A minibinder for a Thalassospira ProQ/FinO protein, variant by variant

The target is a ProQ/FinO domain-containing protein from Thalassospira.

Target sequence: MTGTEVKVSDKRKFSSNLWSAERKILARAFELKAAQELQSLLREKIAVLPETSSDQIKPFQIGAHDLFRVSALATTSLADLKVALRRYTSATGYQMAIGLDESVRYRLDGSVDAPVSEDNREHARTIVKRRFAKMRQSQAGAKDTPVRERTNSGT

Starting binder sequence: MSEENRQELLRIVERARPGRTPAELEILDMFESIIRQAGSPAEAKLSLQALIIDLEELGGVSRRRYAPVYAAYNALLRLLEEMEAAEQ

Backbone model:
């Protein structure tokens, strides 16, 4: 949903801009678990990663993957690090944080680095919208149990 | 969200735990965490939906393989929708 206004009512109190610059995307259970797993591969605590559900998800600076590699424990395989990074950065909350108007990237110490490009914002917004649309389709299908189950004889 | 409503939601999670695999219990722990942290039924609902999205897209979870988890999820959504309506 990318529209800025729905004209059923003039009150606008129920209208929301999913991508408003004023929003903070707080870490939820999946992002916290993914961040904990990523953190467990590293020699030190990385401030840009959330620790609690009160912490904002902060998109990484460009080139962050190389910085994470330098911070990896000696026992951490590169493959495990890549998987953990991809899991965290692909999470819906991370993509929402990228997609916000005026979104910025953060250095690993938690300080602001640079703006997210508009192309990257639009890409993230598309990913998020596609995921929610897919979920709505799946929920509708679950409520609409197929009457014509051709599979009772073998499936 | 009232503490009474929060406890009612938590009871659904607790009733779902017996007999679950470790992987299923981990997901139910995530449900519990969301319910404890949410400030409203609408926030809890959004968070549960986002979690299921990520589990399906990134975690290899499906309705077929995790049916008891999805039963709990659907029960939570149904109750949250009732609570959301009651707050209107």
């Amino acid at each position: 949903m990318t529209g800025t206004e729905v004209k059923v009512s003039d009150k606008r109190k129920f209208s929301s801009n999913l991508w408003s610059a004023e929003r903070k995307i707080l870490a939820r259970a999946f992002e916290l678990k993914a961040a904990q797993e990523l953190q467990s591969l590293l020699r030190e605590k990385i401030a840009v990663l959330p620790e609690t559900s009160s912490d904002q998800i902060k998109p990484f600076q460009i080139g962050a993957h190389d910085l994470f590699r330098v911070s990896a424990l000696a026992t951490t395989s590169l493959a495990d690090l890549k998987v953990a990074l991809r899991r965290y950065t692909s999470a819906t909350g991370y993509q929402m944080a990228i997609g916000l108007d005026e979104s910025v990237r953060y250095r690993l110490d938690g300080s602001v680095d640079a703006p997210v490009s508009e192309d990257n914002r639009e890409h993230a917004r598309t990913i998020v919208k596609r995921r929610f649309a897919k979920m709505r389709q799946s929920q509708a299908g679950a409520k609409d149990t197929p009457v014509r189950e051709r599979t009772n004889s073998g499936t | 969200m009232s503490e009474e409503n929060r406890q009612e939601l938590l009871r659904i999670v607790e009733r779902a735990r017996p007999g679950r695999t470790p992987a299923e219990l981990e997901i139910l722990d995530m449900f519990e965490s969301i319910i404890r942290q949410a400030g409203s039924p609408a926030e809890a609902k959004l968070s549960l939906q986002a979690l299921i999205i990520d589990l399906e897209e990134l975690g290899g979870v499906s309705r077929r393989r995790y049916a008891p988890v999805y039963a709990a999820y659907n029960a939570l959504l149904r109750l949250l929708e009732e609570m959301e309506a009651a707050e209107q």

All structures here are computer models, and every effect on binding is predicted from them rather than measured.

The first variant makes two edits to the binder, Leu55Tyr and Tyr73Leu, and predicted binding is greatly reduced. In the starting design, Leu55 on helix 3 rests against the target's Phe30, while Tyr73 on helix 4 only grazes the target's Met135 and Gln139. The variant cannot be placed on the target with confidence. A larger, more polar tyrosine may fit poorly beside Phe30, but either edit could be responsible.

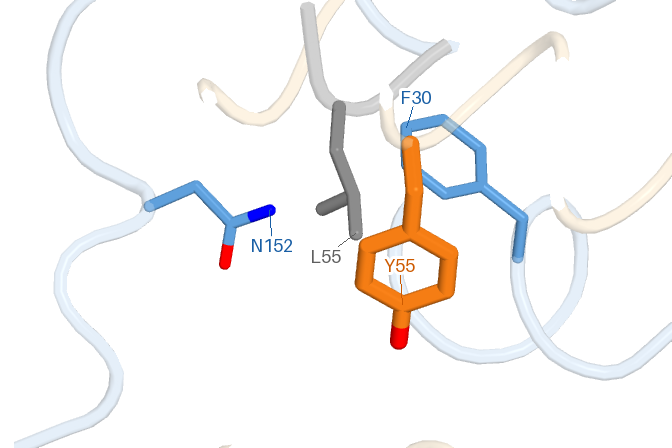
Leu55Tyr near target Phe30 and Asn152, with the old side chain in gray, the new one in orange and the target's residues in blue. In every panel, a dashed line is a polar contact in that particular model; the text follows the consensus of the predictions, so the two can differ.

With Met30Glu introduced into the starting design, predicted affinity falls sharply. Met30, on helix 2, lies against the target's Ala29 and Lys33, and without it no reliable binding arrangement emerges. Although glutamate could in principle pair with the lysine, the result suggests that this spot needs methionine's nonpolar packing.

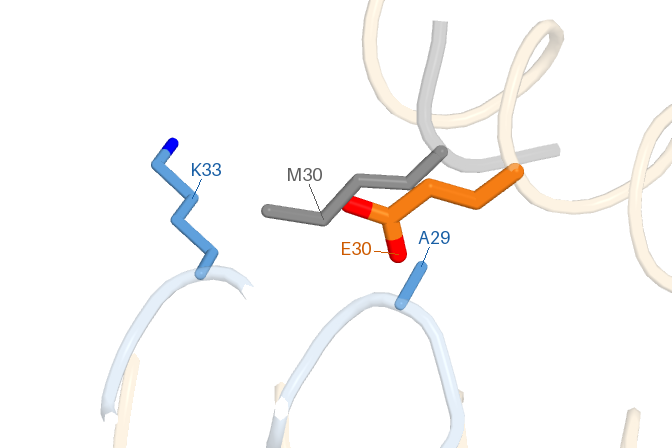
Met30Glu beside target Ala29 and Lys33.

Applied to the starting design, Ile53Val and Gln88Ala strongly disfavor binding in the model. Ile53, on helix 3, nestles among the target's Arg131, Phe132 and Met135, whereas Gln88, the binder's last residue, makes no lasting contact. The variant's placement is uncertain. Shortening Ile53 is the likelier cause, though this pair cannot establish that.

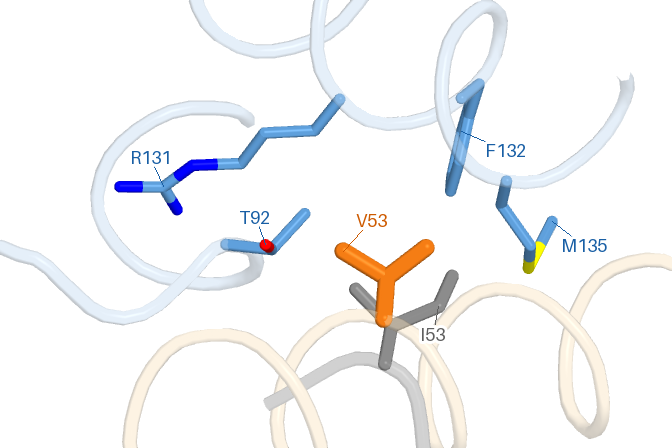
Ile53Val with target Thr92, Arg131, Phe132 and Met135.

Leu77Lys leaves predicted binding about as strong as before, and the starting design stays. Both side chains only brush the target's Gln139 from helix 4, so the position seems peripheral enough to accept a charge.

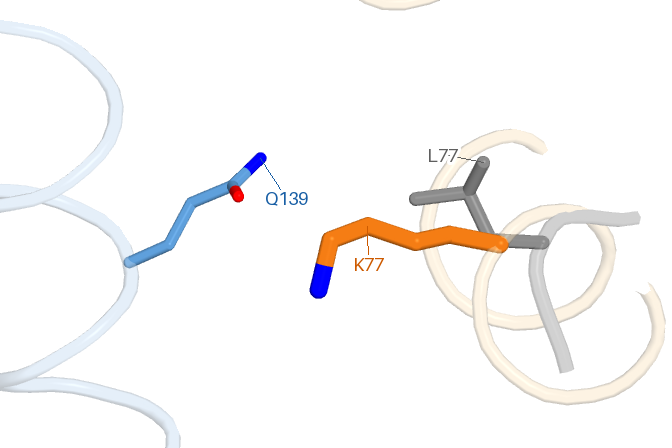
Leu77Lys near target Gln139.

After Ile34Phe, computed binding is much reduced. Ile34, on helix 2, sits against the target's Ala29, and the phenylalanine variant finds no dependable fit. The rigid aromatic ring is plausibly too bulky for this spot.

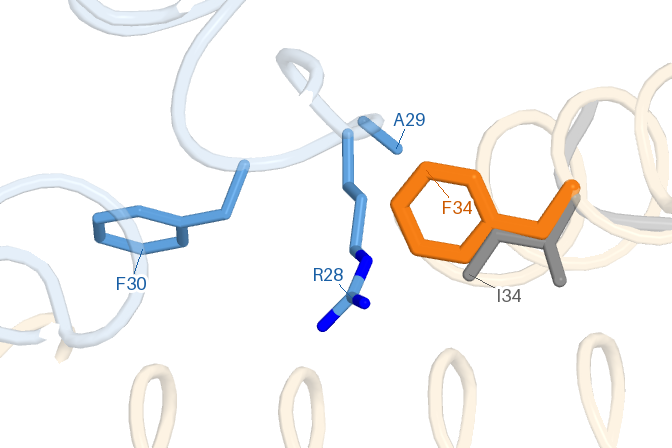
Ile34Phe, overlaid on the earlier design's pose, with target Arg28, Ala29 and Phe30.

With Leu46Phe in place, predicted affinity rises. Leu46, on helix 3, packs only against the target's Phe132. Phenylalanine keeps that contact and, as the binder shifts, also reaches the target's Arg28 and Met96. A broad ring can pack well against aromatic, methionine and arginine side chains, which probably explains the gain. This becomes the best design so far.

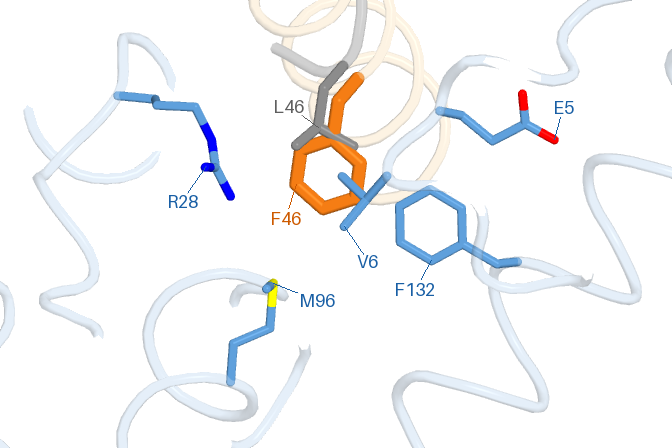
Leu46Phe with target residues including Arg28, Met96 and Phe132.

Made together on that design, Glu26Arg and Phe46Ile are predicted to disfavor binding heavily. Glu26, on helix 2, forms a salt bridge with the target's Lys33, though it also lies near the target's like-charged Glu37. Arginine would put a positive charge beside the lysine, while isoleucine removes the ring at binder position 46. No convincing complex forms, and either change could be the reason.

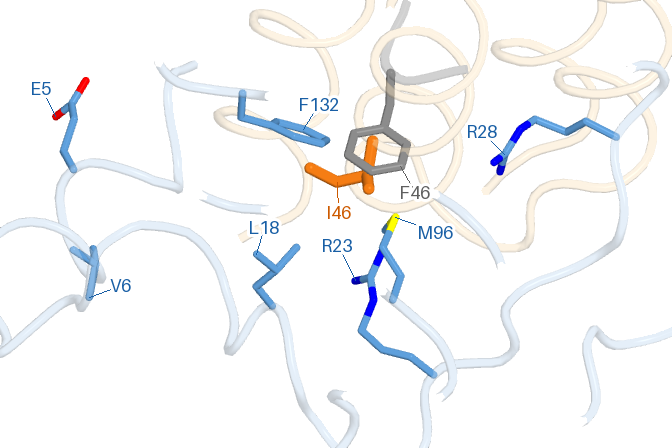
Phe46Ile with target residues including Arg28, Met96 and Phe132.

Gln37Ser and Ala50Phe make for a far weaker predicted binder. On helix 2, serine loses Gln37's hydrogen bond to the target's Ser53. On helix 3, Ala50 has only glancing contacts, whereas phenylalanine presses on the target's Arg28, Thr92, Gly93, Met96 and Phe132. The binder moves, and its Asp54 stops packing against target Ala91. The ring may wedge the surfaces out of register despite touching more residues, although the lost hydrogen bond could also matter.

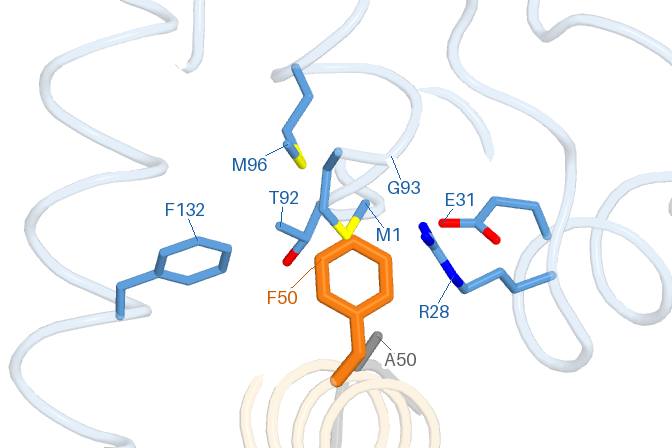
Ala50Phe with target residues including Arg28, Thr92, Gly93, Met96 and Phe132.

Modelled binding after Ile53Val, this time alone, is greatly reduced. Valine still meets the target's Arg131 and Met135 but loses its Phe132, and the binder shifts. Valine is just one carbon smaller than isoleucine, so reaching that aromatic ring appears to matter a great deal.

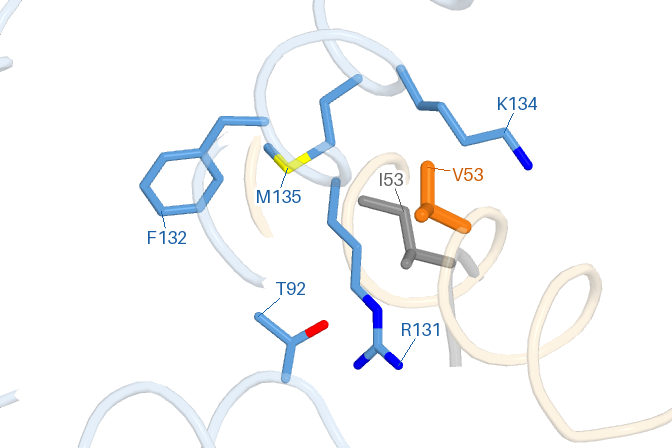
Ile53Val with target Thr92, Arg131, Phe132, Lys134 and Met135.

When Glu57Ser is introduced, predicted affinity falls. Glu57, on helix 3, makes a salt bridge with the target's Lys134, while the short, neutral serine merely skims the target's Arg131. Losing the charge pair is the likely cost.

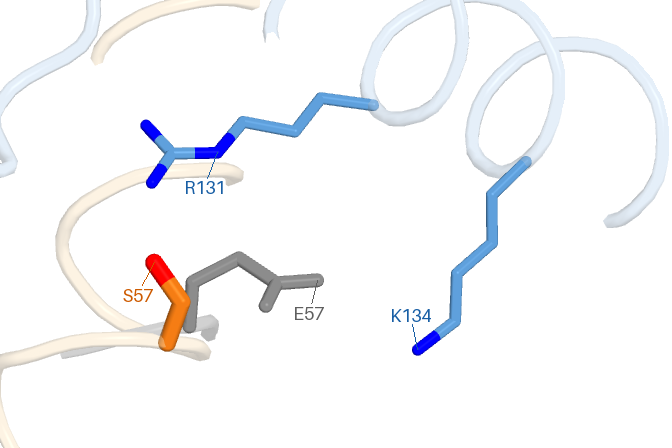
Glu57Ser near target Arg131 and Lys134.

Applied to the best design so far, Asp54Glu and Leu58Tyr strongly disfavor predicted binding. Asp54, on helix 3, packs against the target's Phe30, Ala91 and Thr92. It also hydrogen-bonds to that threonine's backbone and side chain and forms a salt bridge with target Arg131, despite the nearby negative charge of target Glu31. The binder's Leu58 covers target Phe30, Ser90 and Ala91. The variant has no trustworthy placement, perhaps because larger side chains disrupt this close fit, but the two effects cannot be separated.

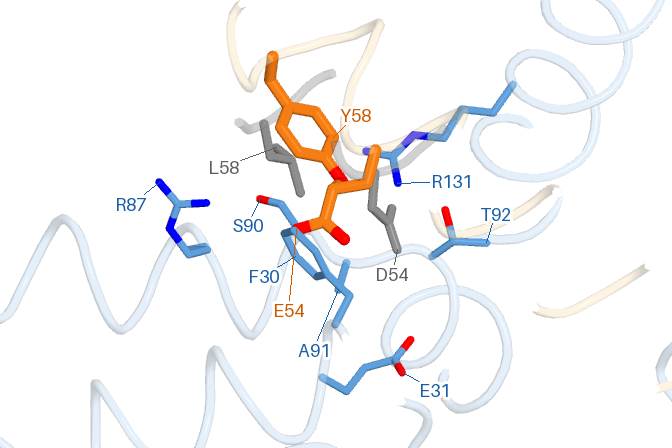
Asp54Glu and Leu58Tyr, overlaid on the earlier design's pose, with target residues including Phe30, Ser90, Ala91, Thr92 and Arg131.

Ser47Ala and Leu77Phe yield a stronger predicted binder. Ser47, on helix 3, by now only grazes the target's Arg28, and alanine packs against it as the binder resettles. At position 77, leucine already lies against the target's Gln139 in the best design so far, and phenylalanine does the same. Closer packing, alanine's preference for helices or the larger ring could each contribute. Both edits are carried forward alongside Leu46Phe.

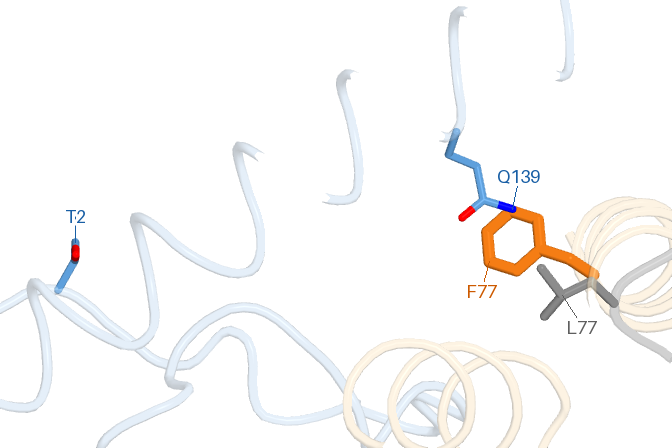
Leu77Phe near target Thr2 and Gln139.

After Ile34Asp, predicted binding improves. In the current arrangement, Ile34 no longer has a consistent partner on the target. Aspartate packs against the target's Arg28 and hydrogen-bonds to the backbone of its Ala29. The binder shifts, and its Gln37 gains packing against target Ser53. A short hydrogen-bond acceptor seems to suit this spot, where bulky phenylalanine fares badly in the starting design. The edit is kept.

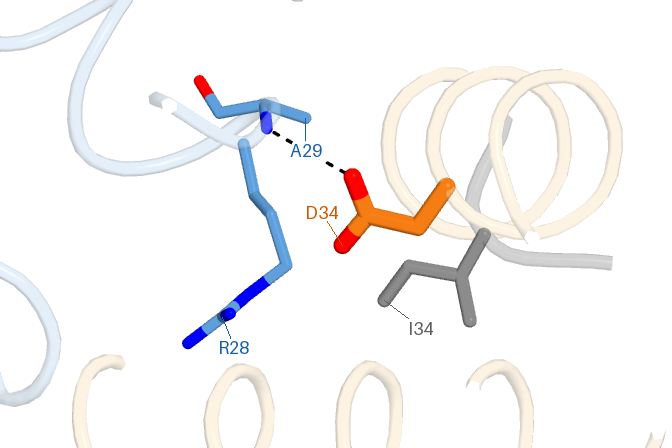
Ile34Asp beside target Arg28 and Ala29.

With Ile52Val introduced, computed affinity holds steady, and the edit is not kept. Either side chain reaches the target's Met135 from helix 3, and the binder's Phe46 picks up a contact with target Leu18 to no evident benefit. Unlike at position 53, trimming this isoleucine costs no packing partner, which may explain the tolerance.

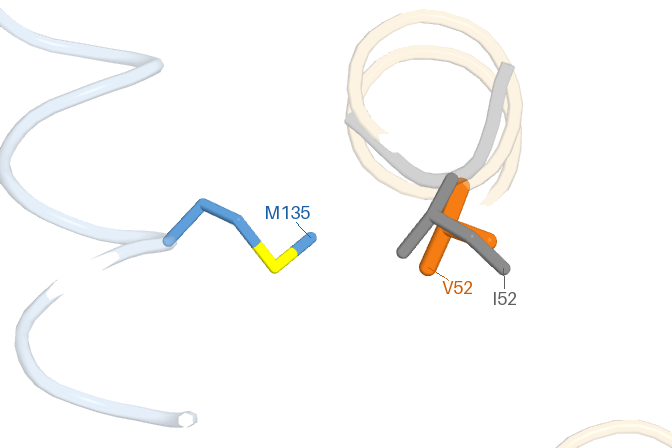
Ile52Val beside target Met135.

Applied together, Arg15Pro and Arg78Asn weigh heavily against binding in the model. Arg15, on helix 1, scarcely reaches the target's Gly154, and Arg78, on helix 4, has no stable contact, so the contacts do not explain why the variant lacks a reliable placement. The binder's own fold may suffer, since proline interrupts helical hydrogen bonding and asparagine is a poor helix former.

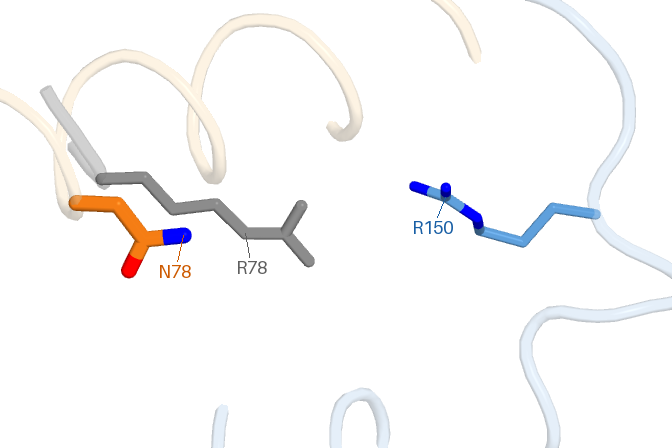
Arg78Asn, overlaid on the earlier design's pose, with target Arg150.

Arg15Glu and Gln37Glu leave an about equally good predicted binder, and neither is carried forward. Position 15 loses its faint contact with the target's Gly154. Glu37 keeps both the hydrogen bond and the packing that glutamine makes with the target's Ser53, suggesting that length and hydrogen bonding count for more than charge here.

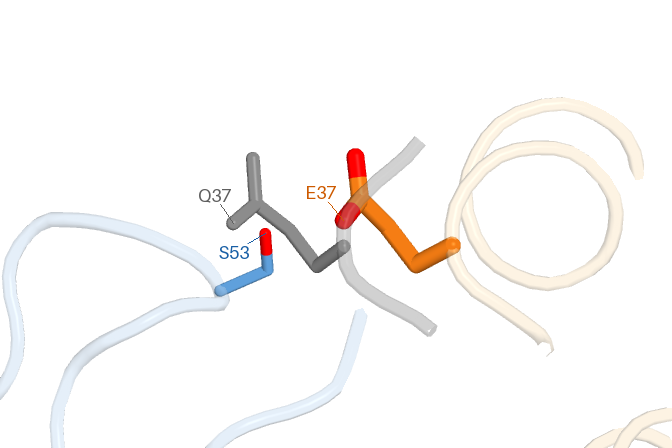
Gln37Glu beside target Ser53.

Predicted binding after Pro18Lys and Ser33Glu is essentially unchanged, so the best design so far stands. Position 18, in a binder loop, has no regular target contact with either residue. On helix 2, Glu33 packs against the target's Ala29, which serine only brushes, but the added contact brings the pair no visible gain.

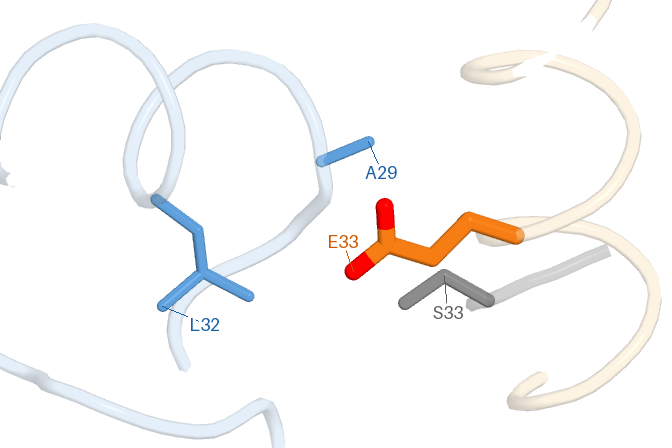
Ser33Glu near target Ala29 and Leu32.

With Ile53Trp introduced, predicted affinity drops. Like valine, tryptophan keeps the target's Arg131 and Met135 but loses its Phe132. The binder shifts, breaking the salt bridge from its Glu57 to target Lys134. Binder Gln37 trades its hydrogen bond with the side chain of target Ser53 for bonds to the backbone of that serine and target Ala27, and the backbone of binder Leu58 bonds to target Arg87. These gains apparently do not make up for isoleucine's fit.

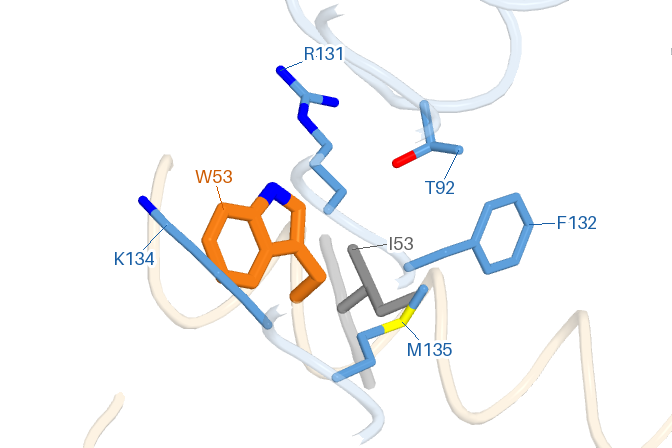
Ile53Trp with target Thr92, Arg131, Phe132, Lys134 and Met135.

The best design overall carries Ile34Asp, Leu46Phe, Ser47Ala and Leu77Phe. It is predicted to bind far better than the starting design, and its interface is modelled with confidence.

Final binder sequence: MSEENRQELLRIVERARPGRTPAELEILDMFESDIRQAGSPAEAKFALQALIIDLEELGGVSRRRYAPVYAAYNALFRLLEEMEAAEQ

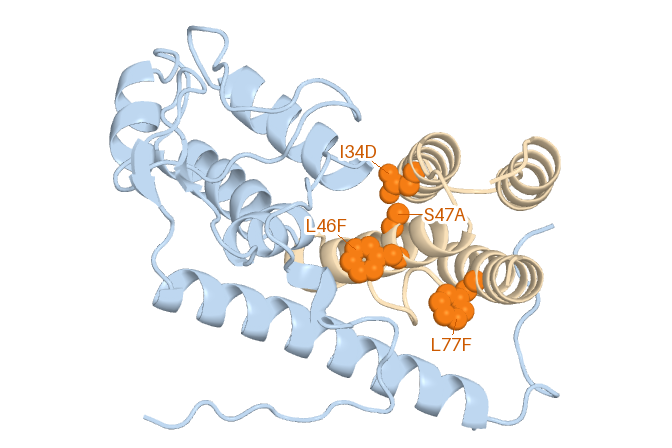
The whole final complex, with the target in pale blue, the binder in pale orange and the side chains that differ from the start as orange spheres.

For this target, the predictions favor a binder whose helix 3 carries most of the interface with closely fitted nonpolar side chains. They favor an aromatic ring at position 46, against the target's Arg28, Met96 and Phe132, and isoleucine at 53, where both a smaller and a larger replacement lose Phe132. Binder leucines 51, 55 and 58 cluster around the target's Phe30, and position 52 meets the target's Met135 with either isoleucine or valine. Alanine at 47 and phenylalanine at 77 are favored as a pair, their separate contributions unknown.

Around that packing, the predictions favor keeping the binder's Asp54 against target Thr92 and Arg131, and its Glu57 against target Lys134. On helix 2, the favored design sets Glu26 and Met30 against target Lys33, aspartate at 34 by the backbone of target Ala29, and glutamine at 37 by target Ser53, where glutamate also seems acceptable.

The single edits that the predictions advise against are glutamate at binder position 30, phenylalanine at 34, valine or tryptophan at 53, and serine at 57. With less certainty, because the evidence comes from paired edits, they also discourage enlarging positions 50, 54, 55 and 58, reversing the charge at 26, shortening 37, and placing proline in a helix.